# Reading an Antibody Interface: the DUF2703 Domain Protein from Nitrospinaceae

The target is a DUF2703 domain-containing protein from Nitrospinaceae, and the binder is an antibody Fv, a VH domain paired with a VL domain. Nothing here was measured in a laboratory: the structures were modelled, and each effect was judged by how favorably a structure prediction model rated the interface.

Target: MKIEFLYFKDCPGYLSTLHSLEKITADLSPRTTIEKIEITSEKQARQYRFLGSPSIRINGRDIEGGEEDLEYGLKCRIYSETGSGMPSEKLIRQALQAAGK

Starting design: VH: EVQLVESGGGVVQPGGSLRLSCAASGFTLSSAYMSWIRQAPGKGLEWVSGIYGGGNKIYYRDSVKGRFTISRDNSRKTLYLQMNSLRAEDTAVYYCARTLDRRSYSLKLDYWGQGTTVTVSS VL: DIVMTQTPLSLPVTPGEPASISCRSNQDLQFDNGNNLLEWYLQKPGQSPRLLIYKASNRYSGVPDRFSGSGAGTDFTLRISRVEAEDVGVYYCMQGFIVRHTFGQGTKVDIK

Predicted complex (target, then binder):
Amino acid sequence: MKIEFLYFKDCPGYLSTLHSLEKITADLSPRTTIEKIEITSEKQARQYRFLGSPSIRINGRDIEGGEEDLEYGLKCRIYSETGSGMPSEKLIRQALQAAGK
Amino acid sequence: EVQLVESGGGVVQPGGSLRLSCAASGFTLSSAYMSWIRQAPGKGLEWVSGIYGGGNKIYYRDSVKGRFTISRDNSRKTLYLQMNSLRAEDTAVYYCARTLDRRSYSLKLDYWGQGTTVTVSS
Amino acid sequence: DIVMTQTPLSLPVTPGEPASISCRSNQDLQFDNGNNLLEWYLQKPGQSPRLLIYKASNRYSGVPDRFSGSGAGTDFTLRISRVEAEDVGVYYCMQGFIVRHTFGQGTKVDIK
């Protein structure tokens, strides 16, 4: 299992999201490490196909999956489930549980 | 110059339908977050619906869910609100409003249209 | 829903005097970077609302410096240091924390 955490430091909520991801990962998959990737430029954002800060990918797939925003860039994102700039702990947990099977 | 112009308001009986339009210019509609805000006569502002992301994140206030549909046509640079099963409490001036700032996470409504009036009466 | 409560609902003012409007949220509007996602709007008579203050304390472009915002978490204040006749209208706070925006009831500012 490969976990990537992508963020742009100007967007709020990435520290809280990382804390939640670390806590849930320690609970469900304690041997898995989280790769933290700071996005600092539009070029890097396009290179990583960055959907906005914060983003979590498990085995290369974004945790919201499916109907993704196709606008890549150095930006903040809105999560569909929460209507805010942060994913819920439920979404993170469900994504990790799905990948663990 | 950013401009938002609402149209399509009118007088309808309860249970009727109207389609509101918001013509947008001076920015790329598909890259903006757009909202409908309403104001009943003598009352305050009330958020109704919004379309966010690439158009795949759509939200409604509970009282209009199932009756109202927000959509947009990027080629015509127009935001729509289809209003069905209208009730007397839907009587209001309807504004469209914009959020564009994506780098600092602010859902502020930085531009508003002039509004269009919807009256639901028997 | 995030409930926004404004006080007072009516505020008669004398030109040249300061004015303050309070807004309270039932939920913390502060993100982990210290940003408070609270906005203030003014609706002048016969006009559409327009943005005054965003992120609790930042003046929007073209807004006079007599307007200032303060507060954090759940308690916010809009202050007009010296009220002018053109400042009459209804002031609304709004949470910009989630996309399902909610507004305060409005504060009508009028000349005595």

Residues were numbered sequentially along each chain. Each trial altered the template, meaning the best design so far, and its replacements were kept only if the result ranked better. Try to guess each outcome from the chemistry before reading on.

## How the starting design sat

VH covered the target's loop from Leu74 to Ser80. VH Tyr33 and Tyr52 rested against target Ile78, while VH Lys57 and Tyr59 reached along Ile78 to Ser80. In CDR-H3, VH Arg103 formed a salt bridge with target Glu42, and VH Tyr105 lay among Pro12, Cys76, Ser84 and Gly85. On the VL side, Asp32 made hydrogen bonds around target Gly13 to Ser16, Phe31 touched Pro12 and Met86, and Ile98 and Val99 met Gly83.

## The CDR-H2 tip, CDR-H3 and CDR-L3

The first trial made one replacement, VH G53N in CDR-H2. Gly53 had only grazed target Asp69. The variant ranked far worse, and the template stayed as it was. Asn53 still only grazed Asp69, while VH Tyr33 lost its contact with Ile78 and Tyr59 its hydrogen bond to the Tyr79 backbone. Those losses may have contributed, but they do not clearly explain so large a drop.

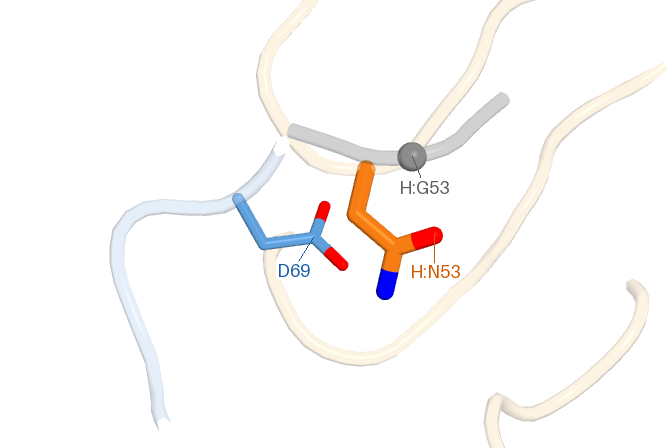
VH G53N beside target Asp69, with the old side chain in gray, the new one in orange and the target in blue. Each close-up shows one of several predicted models, with close polar atoms joined by dashes; some don't hold up in repeat predictions, and the text doesn't count them.

The next trial combined VH S31Y, VH Y105S and VL V99I. Ser31 sat at the edge of target Glu71. Tyr105 packed against Pro12, Cys76, Ser84 and Gly85, with a side-chain hydrogen bond to the Gly85 backbone. Val99 touched Ile78 and Gly83 and paired backbone to backbone with Gly83. Together the replacements made a far poorer predicted binder and were dropped. The model could not place the complex reliably, so no new contacts can be read. Serine's loss of the large aromatic ring is a plausible factor, though the trial cannot separate the three.

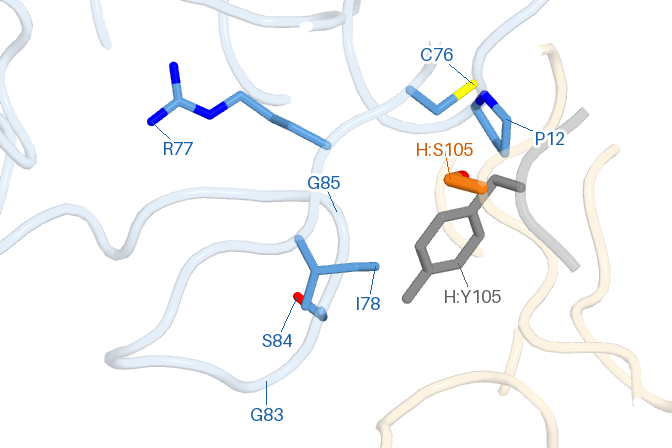
VH Y105S, drawn with target Pro12, Cys76, Arg77, Ile78, Gly83, Ser84 and Gly85.

VL F97T was then tested alone. Phe97, in CDR-L3, had only brushed target Ser84. The variant underperformed the template in silico and was not kept. Thr97 also only brushed Ser84, and VH Tyr33 lost its contact with Ile78. Threonine is smaller and not aromatic, but with so little direct contact before or after, the cause remains unclear.

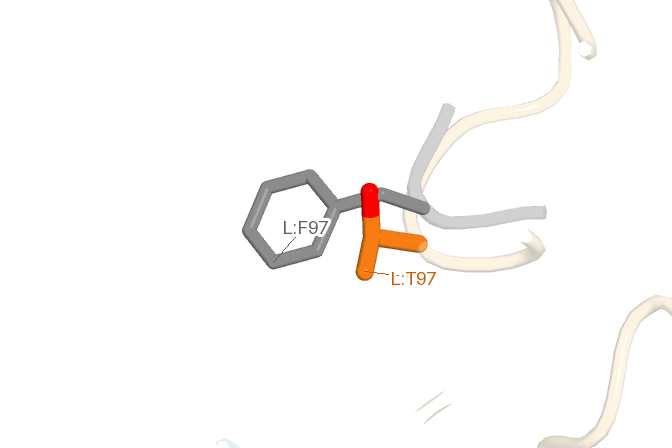
VL F97T, with no target residue close enough to be drawn.

## CDR-H2 along Ile78 and Glu71

This trial paired VH K57Q with VL L37Q. Lys57 had lain against target Ile78, Tyr79 and Ser80; VL Leu37, in CDR-L1, had no steady target contact. The modelled interface improved, and both replacements entered the template. Gln57 now made a side-chain hydrogen bond to the Ile78 backbone, while Gln37 still had no steady contact. A neutral polar side chain may suit this stretch, but the pair was never separated.

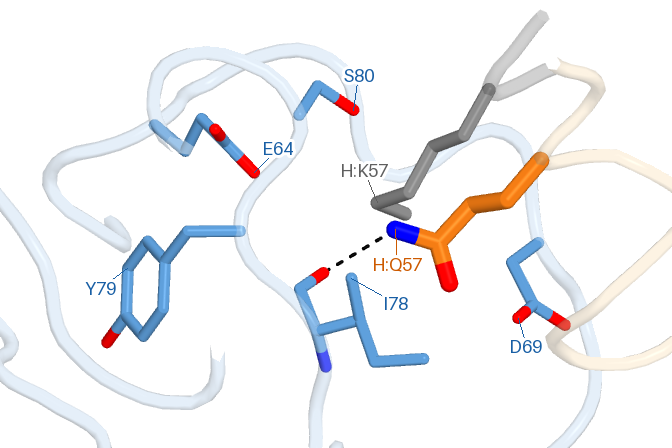
VH K57Q, drawn with target Glu64, Asp69, Ile78, Tyr79 and Ser80.

VH G54Y came next, at a glycine that only skimmed target Glu71. It ranked about level with the template, which was left unchanged. Tyr54 packed against Leu70 and Glu71, but VH Arg102 lost its contact with Lys75. The larger surface may have been offset by that loss.

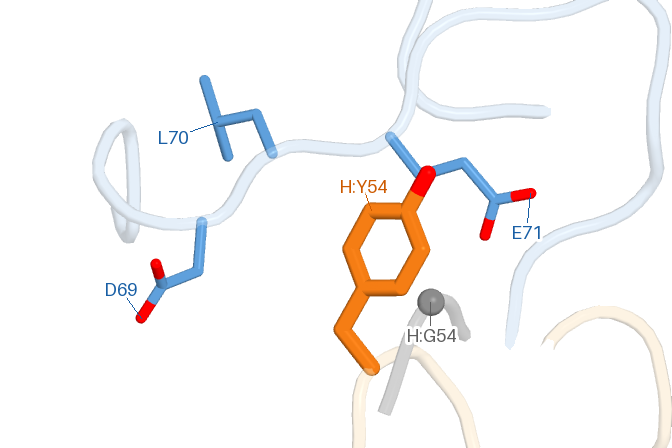
VH G54Y, drawn with target Asp69, Leu70 and Glu71.

## CDR-H3 and CDR-L1 around the Pro12 loop

The following trial joined VH G54H, VH Y105I and VL D32N. Gly54 still skimmed Glu71, and Tyr105 kept the contacts described above. VL Asp32 made side-chain hydrogen bonds to the backbone of target Gly13, Leu15 and Ser16, and another to Ser16 itself. The modelled interface deteriorated badly, and the template stood. Again no reliable placement emerged. Isoleucine lacks tyrosine's hydroxyl and asparagine lacks aspartate's charge; either could matter, but neither was isolated.

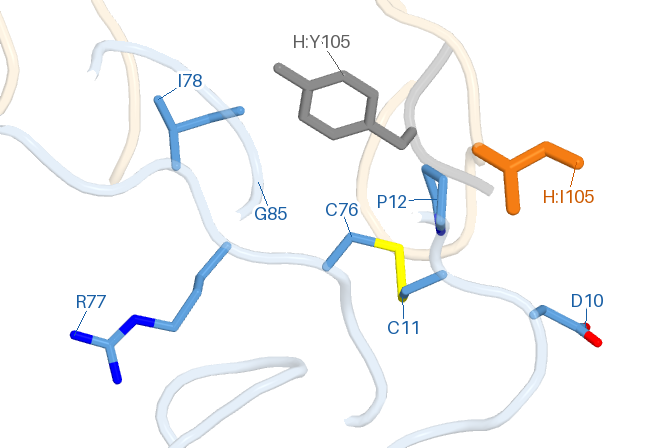
VH Y105I, drawn with target Asp10, Cys11, Pro12, Cys76, Arg77, Ile78 and Gly85.

A subtler change at VH 105 followed: Y105F, with VH Y52L and VL D32S. Tyr52 touched Ile78, and Tyr105 and Asp32 held the same contacts as before. The combination was predicted to weaken binding greatly and was discarded. Leu52 still touched Ile78, and Phe105 kept all of tyrosine's packing and added Ile78, but its hydrogen bond to Gly85 was gone. Ser32 merely grazed Pro12, Leu15 and Ser16. With nonpolar contact largely intact, lost polar contacts are the likelier cause.

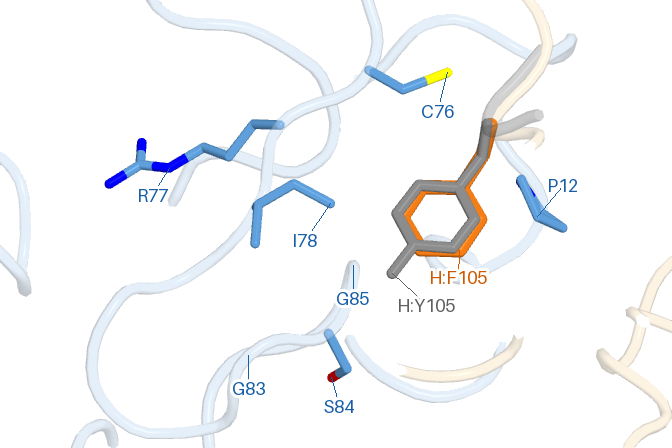
VH Y105F, drawn with target Pro12, Cys76, Arg77, Ile78, Gly83, Ser84 and Gly85.

## The CDR-H2 tip and the VL loops

VH position 53 was revisited with a single replacement, G53D. In the current template, Gly53 only grazed target Glu71. The variant outperformed the template in silico, so Asp53 was carried forward. It formed a salt bridge with Lys75 and packed against Leu70, despite the like charge of nearby Glu71. The attraction to Lys75 probably outweighed that repulsion.

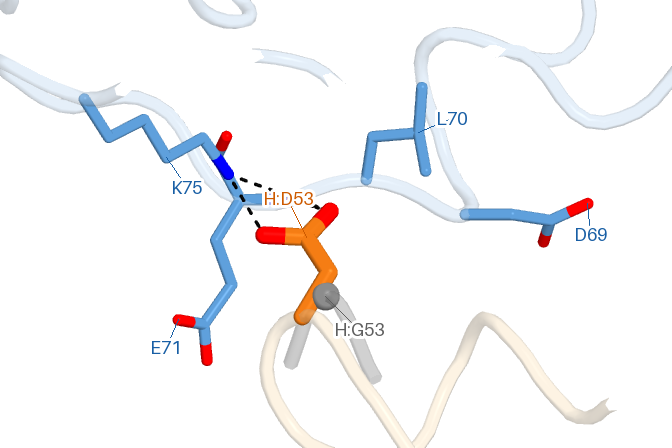
VH G53D, drawn with target Asp69, Leu70, Glu71 and Lys75.

VL F31L was tried alone. Phe31 packed against target Pro12 and Met86. The prediction hardly moved, and Phe31 remained in the template. Leu31 kept Pro12 but lost Met86, which suggests that a smaller nonpolar side chain is enough here.

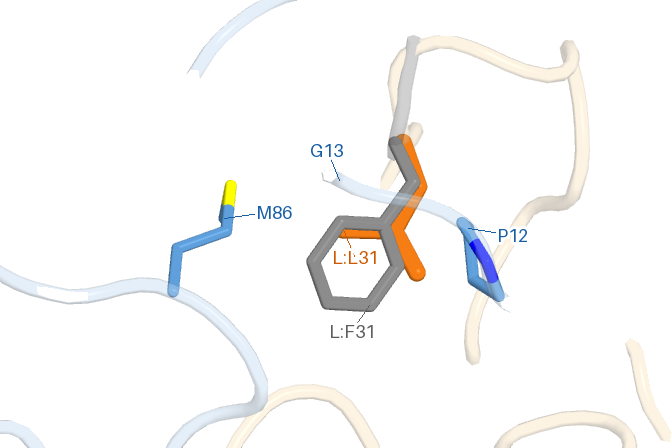
VL F31L, drawn with target Pro12, Gly13 and Met86.

The same F31L then appeared with VH Y52P and VL I98D. Tyr52 touched Ile78, Phe31 touched Pro12 and Met86, and Ile98 touched Gly83. This trio ranked worse and was not kept. Pro52 still reached Ile78, Leu31 still reached Pro12, and Asp98 still reached Gly83. Elsewhere, VH Arg102 lost its salt bridge with Glu71, a possible contributor, while a few polar contacts were gained.

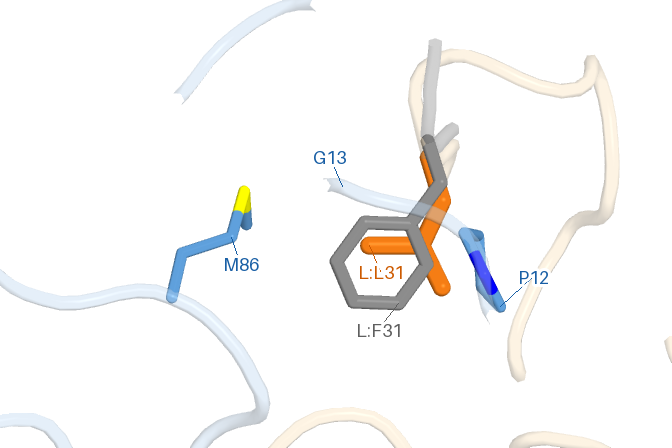
VL F31L, drawn with target Pro12, Gly13 and Met86.

Two VL replacements came next, D32F and F97Y. Asp32 held its hydrogen bonds to Gly13, Leu15 and Ser16, while Phe97 only skirted Ser84 and Met86. The pair was a far poorer predicted binder, and the template was retained. Phe32 packed against Leu15 and Ser16 but made none of the hydrogen bonds, as expected for a nonpolar side chain. Tyr97 stayed at the same margin. The loss at position 32 is the more visible change, though the two were not separated.

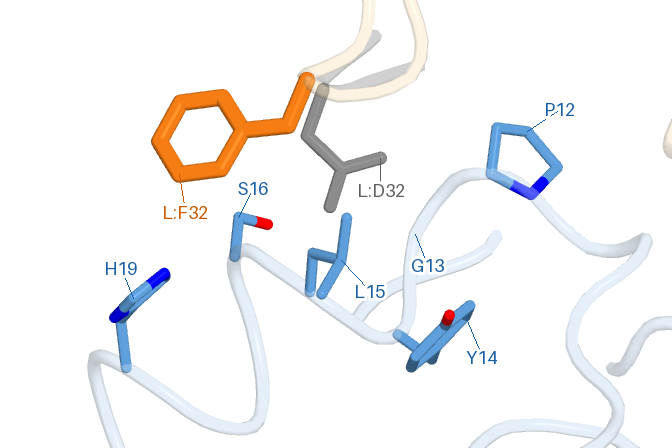
VL D32F, drawn with target Pro12, Gly13, Tyr14, Leu15, Ser16 and His19.

## CDR-H2 and the Ile78 to Gly83 stretch

This trial combined VH Q57K, VH S104T and VL F31L. Gln57 packed against Leu70 and Ile78 and hydrogen-bonded to the Ile78 backbone. Ser104, in CDR-H3, skimmed Asp10, Pro12 and Cys76, and Phe31 touched Pro12 and Met86. The result was on a par with the template, and nothing was carried forward. Lys57 gained a salt bridge with Glu64 and contact with Ser80 but lost its earlier contacts, so gains and losses may have balanced. Thr104 behaved like serine, and Leu31 kept only Pro12.

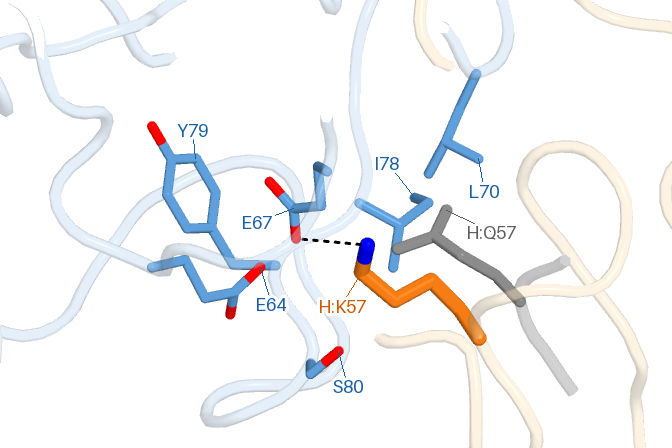
VH Q57K, drawn with target Glu64, Glu67, Leu70, Ile78, Tyr79 and Ser80.

Next, VH Y59F joined the same S104T and F31L. Tyr59 then packed against Gly83; Ser104 and Phe31 were as just described. The trio was predicted to strengthen binding, and all three replacements entered the template. Phe59 packed against Ile78, Ser80 and Gly83, while Thr104 and Leu31 again changed little. A nonpolar ring plausibly suits Ile78, but the gain belongs to the set.

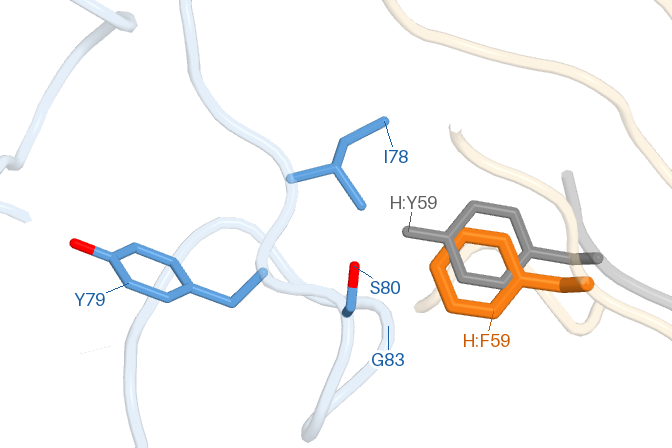
VH Y59F, drawn with target Ile78, Tyr79, Ser80 and Gly83.

Two of those replacements were then reversed, VH F59Y and T104S, alongside VH Q57K. Phe59 and Thr104 had the contacts just given; Gln57 packed against Ile78 and hydrogen-bonded to its backbone and to Ser80. The variant ranked worse, so the template kept Gln57, Phe59 and Thr104. Lys57 regained the Glu64 salt bridge, but Tyr59 no longer packed on Ile78, and VH Tyr52 lost that contact too. Reduced nonpolar contact with Ile78 may explain the drop.

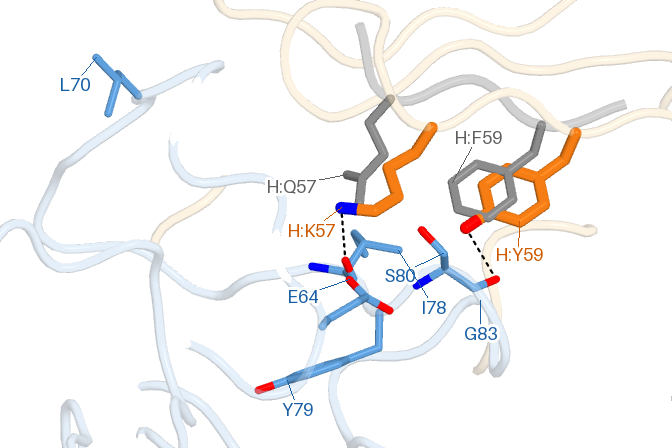
VH F59Y and Q57K, drawn with target Glu64, Leu70, Ile78, Tyr79, Ser80 and Gly83.

## CDR-L3 at Gly83 and the Pro12 loop

VL I98H was a single replacement at a side chain packed against Gly83 and Ser84. It made no clear difference, and Ile98 stayed. His98 held the same two contacts, consistent with a site that tolerates either side chain.

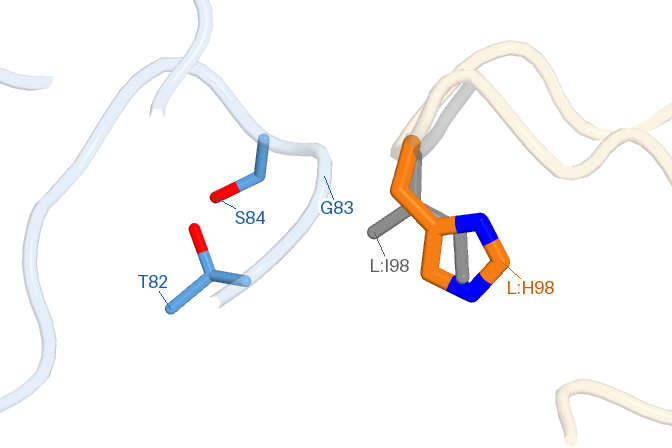
VL I98H, drawn with target Thr82, Gly83 and Ser84.

The last trial paired VH Y105T with VL D32Q. Tyr105 still packed against Pro12, Cys76, Ser84 and Gly85, and Asp32 still held its hydrogen bonds. The modelled interface was far worse, and the template was unchanged. Thr105 reached only Cys76. Gln32 packed against Leu15 and Ser16 but hydrogen-bonded only to the Ser16 backbone. The smaller side chain at 105 and the lost polar contacts at 32 are both plausible causes.

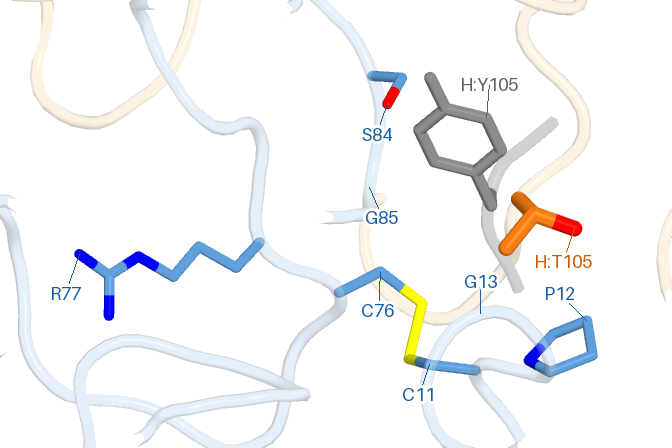
VH Y105T, drawn with target Cys11, Pro12, Gly13, Cys76, Arg77, Ser84 and Gly85.

The best design was therefore the template set by the Y59F trio. It carried VH G53D, K57Q, Y59F and S104T with VL F31L and L37Q, and it ranked far better than the start.

Final design: VH: EVQLVESGGGVVQPGGSLRLSCAASGFTLSSAYMSWIRQAPGKGLEWVSGIYDGGNQIFYRDSVKGRFTISRDNSRKTLYLQMNSLRAEDTAVYYCARTLDRRTYSLKLDYWGQGTTVTVSS VL: DIVMTQTPLSLPVTPGEPASISCRSNQDLQLDNGNNQLEWYLQKPGQSPRLLIYKASNRYSGVPDRFSGSGAGTDFTLRISRVEAEDVGVYYCMQGFIVRHTFGQGTKVDIK

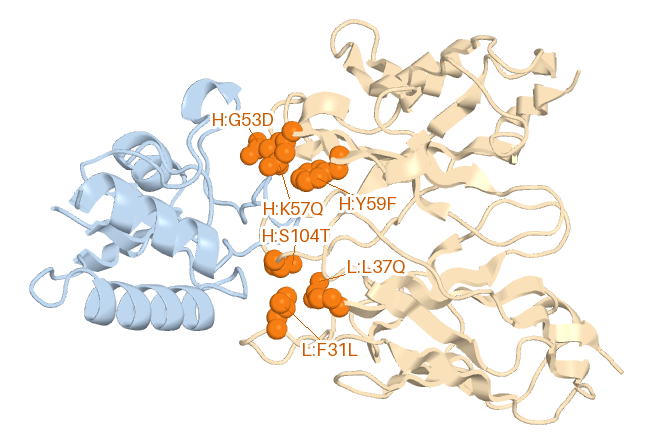
The whole final complex, target pale blue and binder pale orange, with side chains that differ from the start shown as orange spheres.

## What this target wants from a binder

The predictions favor keeping Tyr at VH 105 and Asp at VL 32. Every variant that changed either ranked far worse, even the one with Phe at 105. These positions always changed together or with others, so neither's share is known. The safest reading is an aromatic side chain with a hydroxyl beside Pro12 and Gly85, and a charged acceptor of hydrogen bonds beside Gly13 to Ser16.

At VH 53, a negative side chain that can pair with target Lys75 is favored. Asp helped alone, whereas neutral Asn did much worse alone, though on an earlier template. At VH 59, Phe against Ile78 looks promising, but it was never isolated. At VH 57, Gln is a reasonable choice; Lys can reach Glu64 but brought no predicted gain.

The VL edge is more forgiving in places. Leu or Phe serves at 31, and Ile or His at 98. Phe97 is best kept, since Thr alone ranked worse despite little target contact. The main things to avoid are trading away the polar contacts at VH 105 and VL 32, and assuming that more packing alone will help: Tyr at VH 54 added contact without a predicted benefit.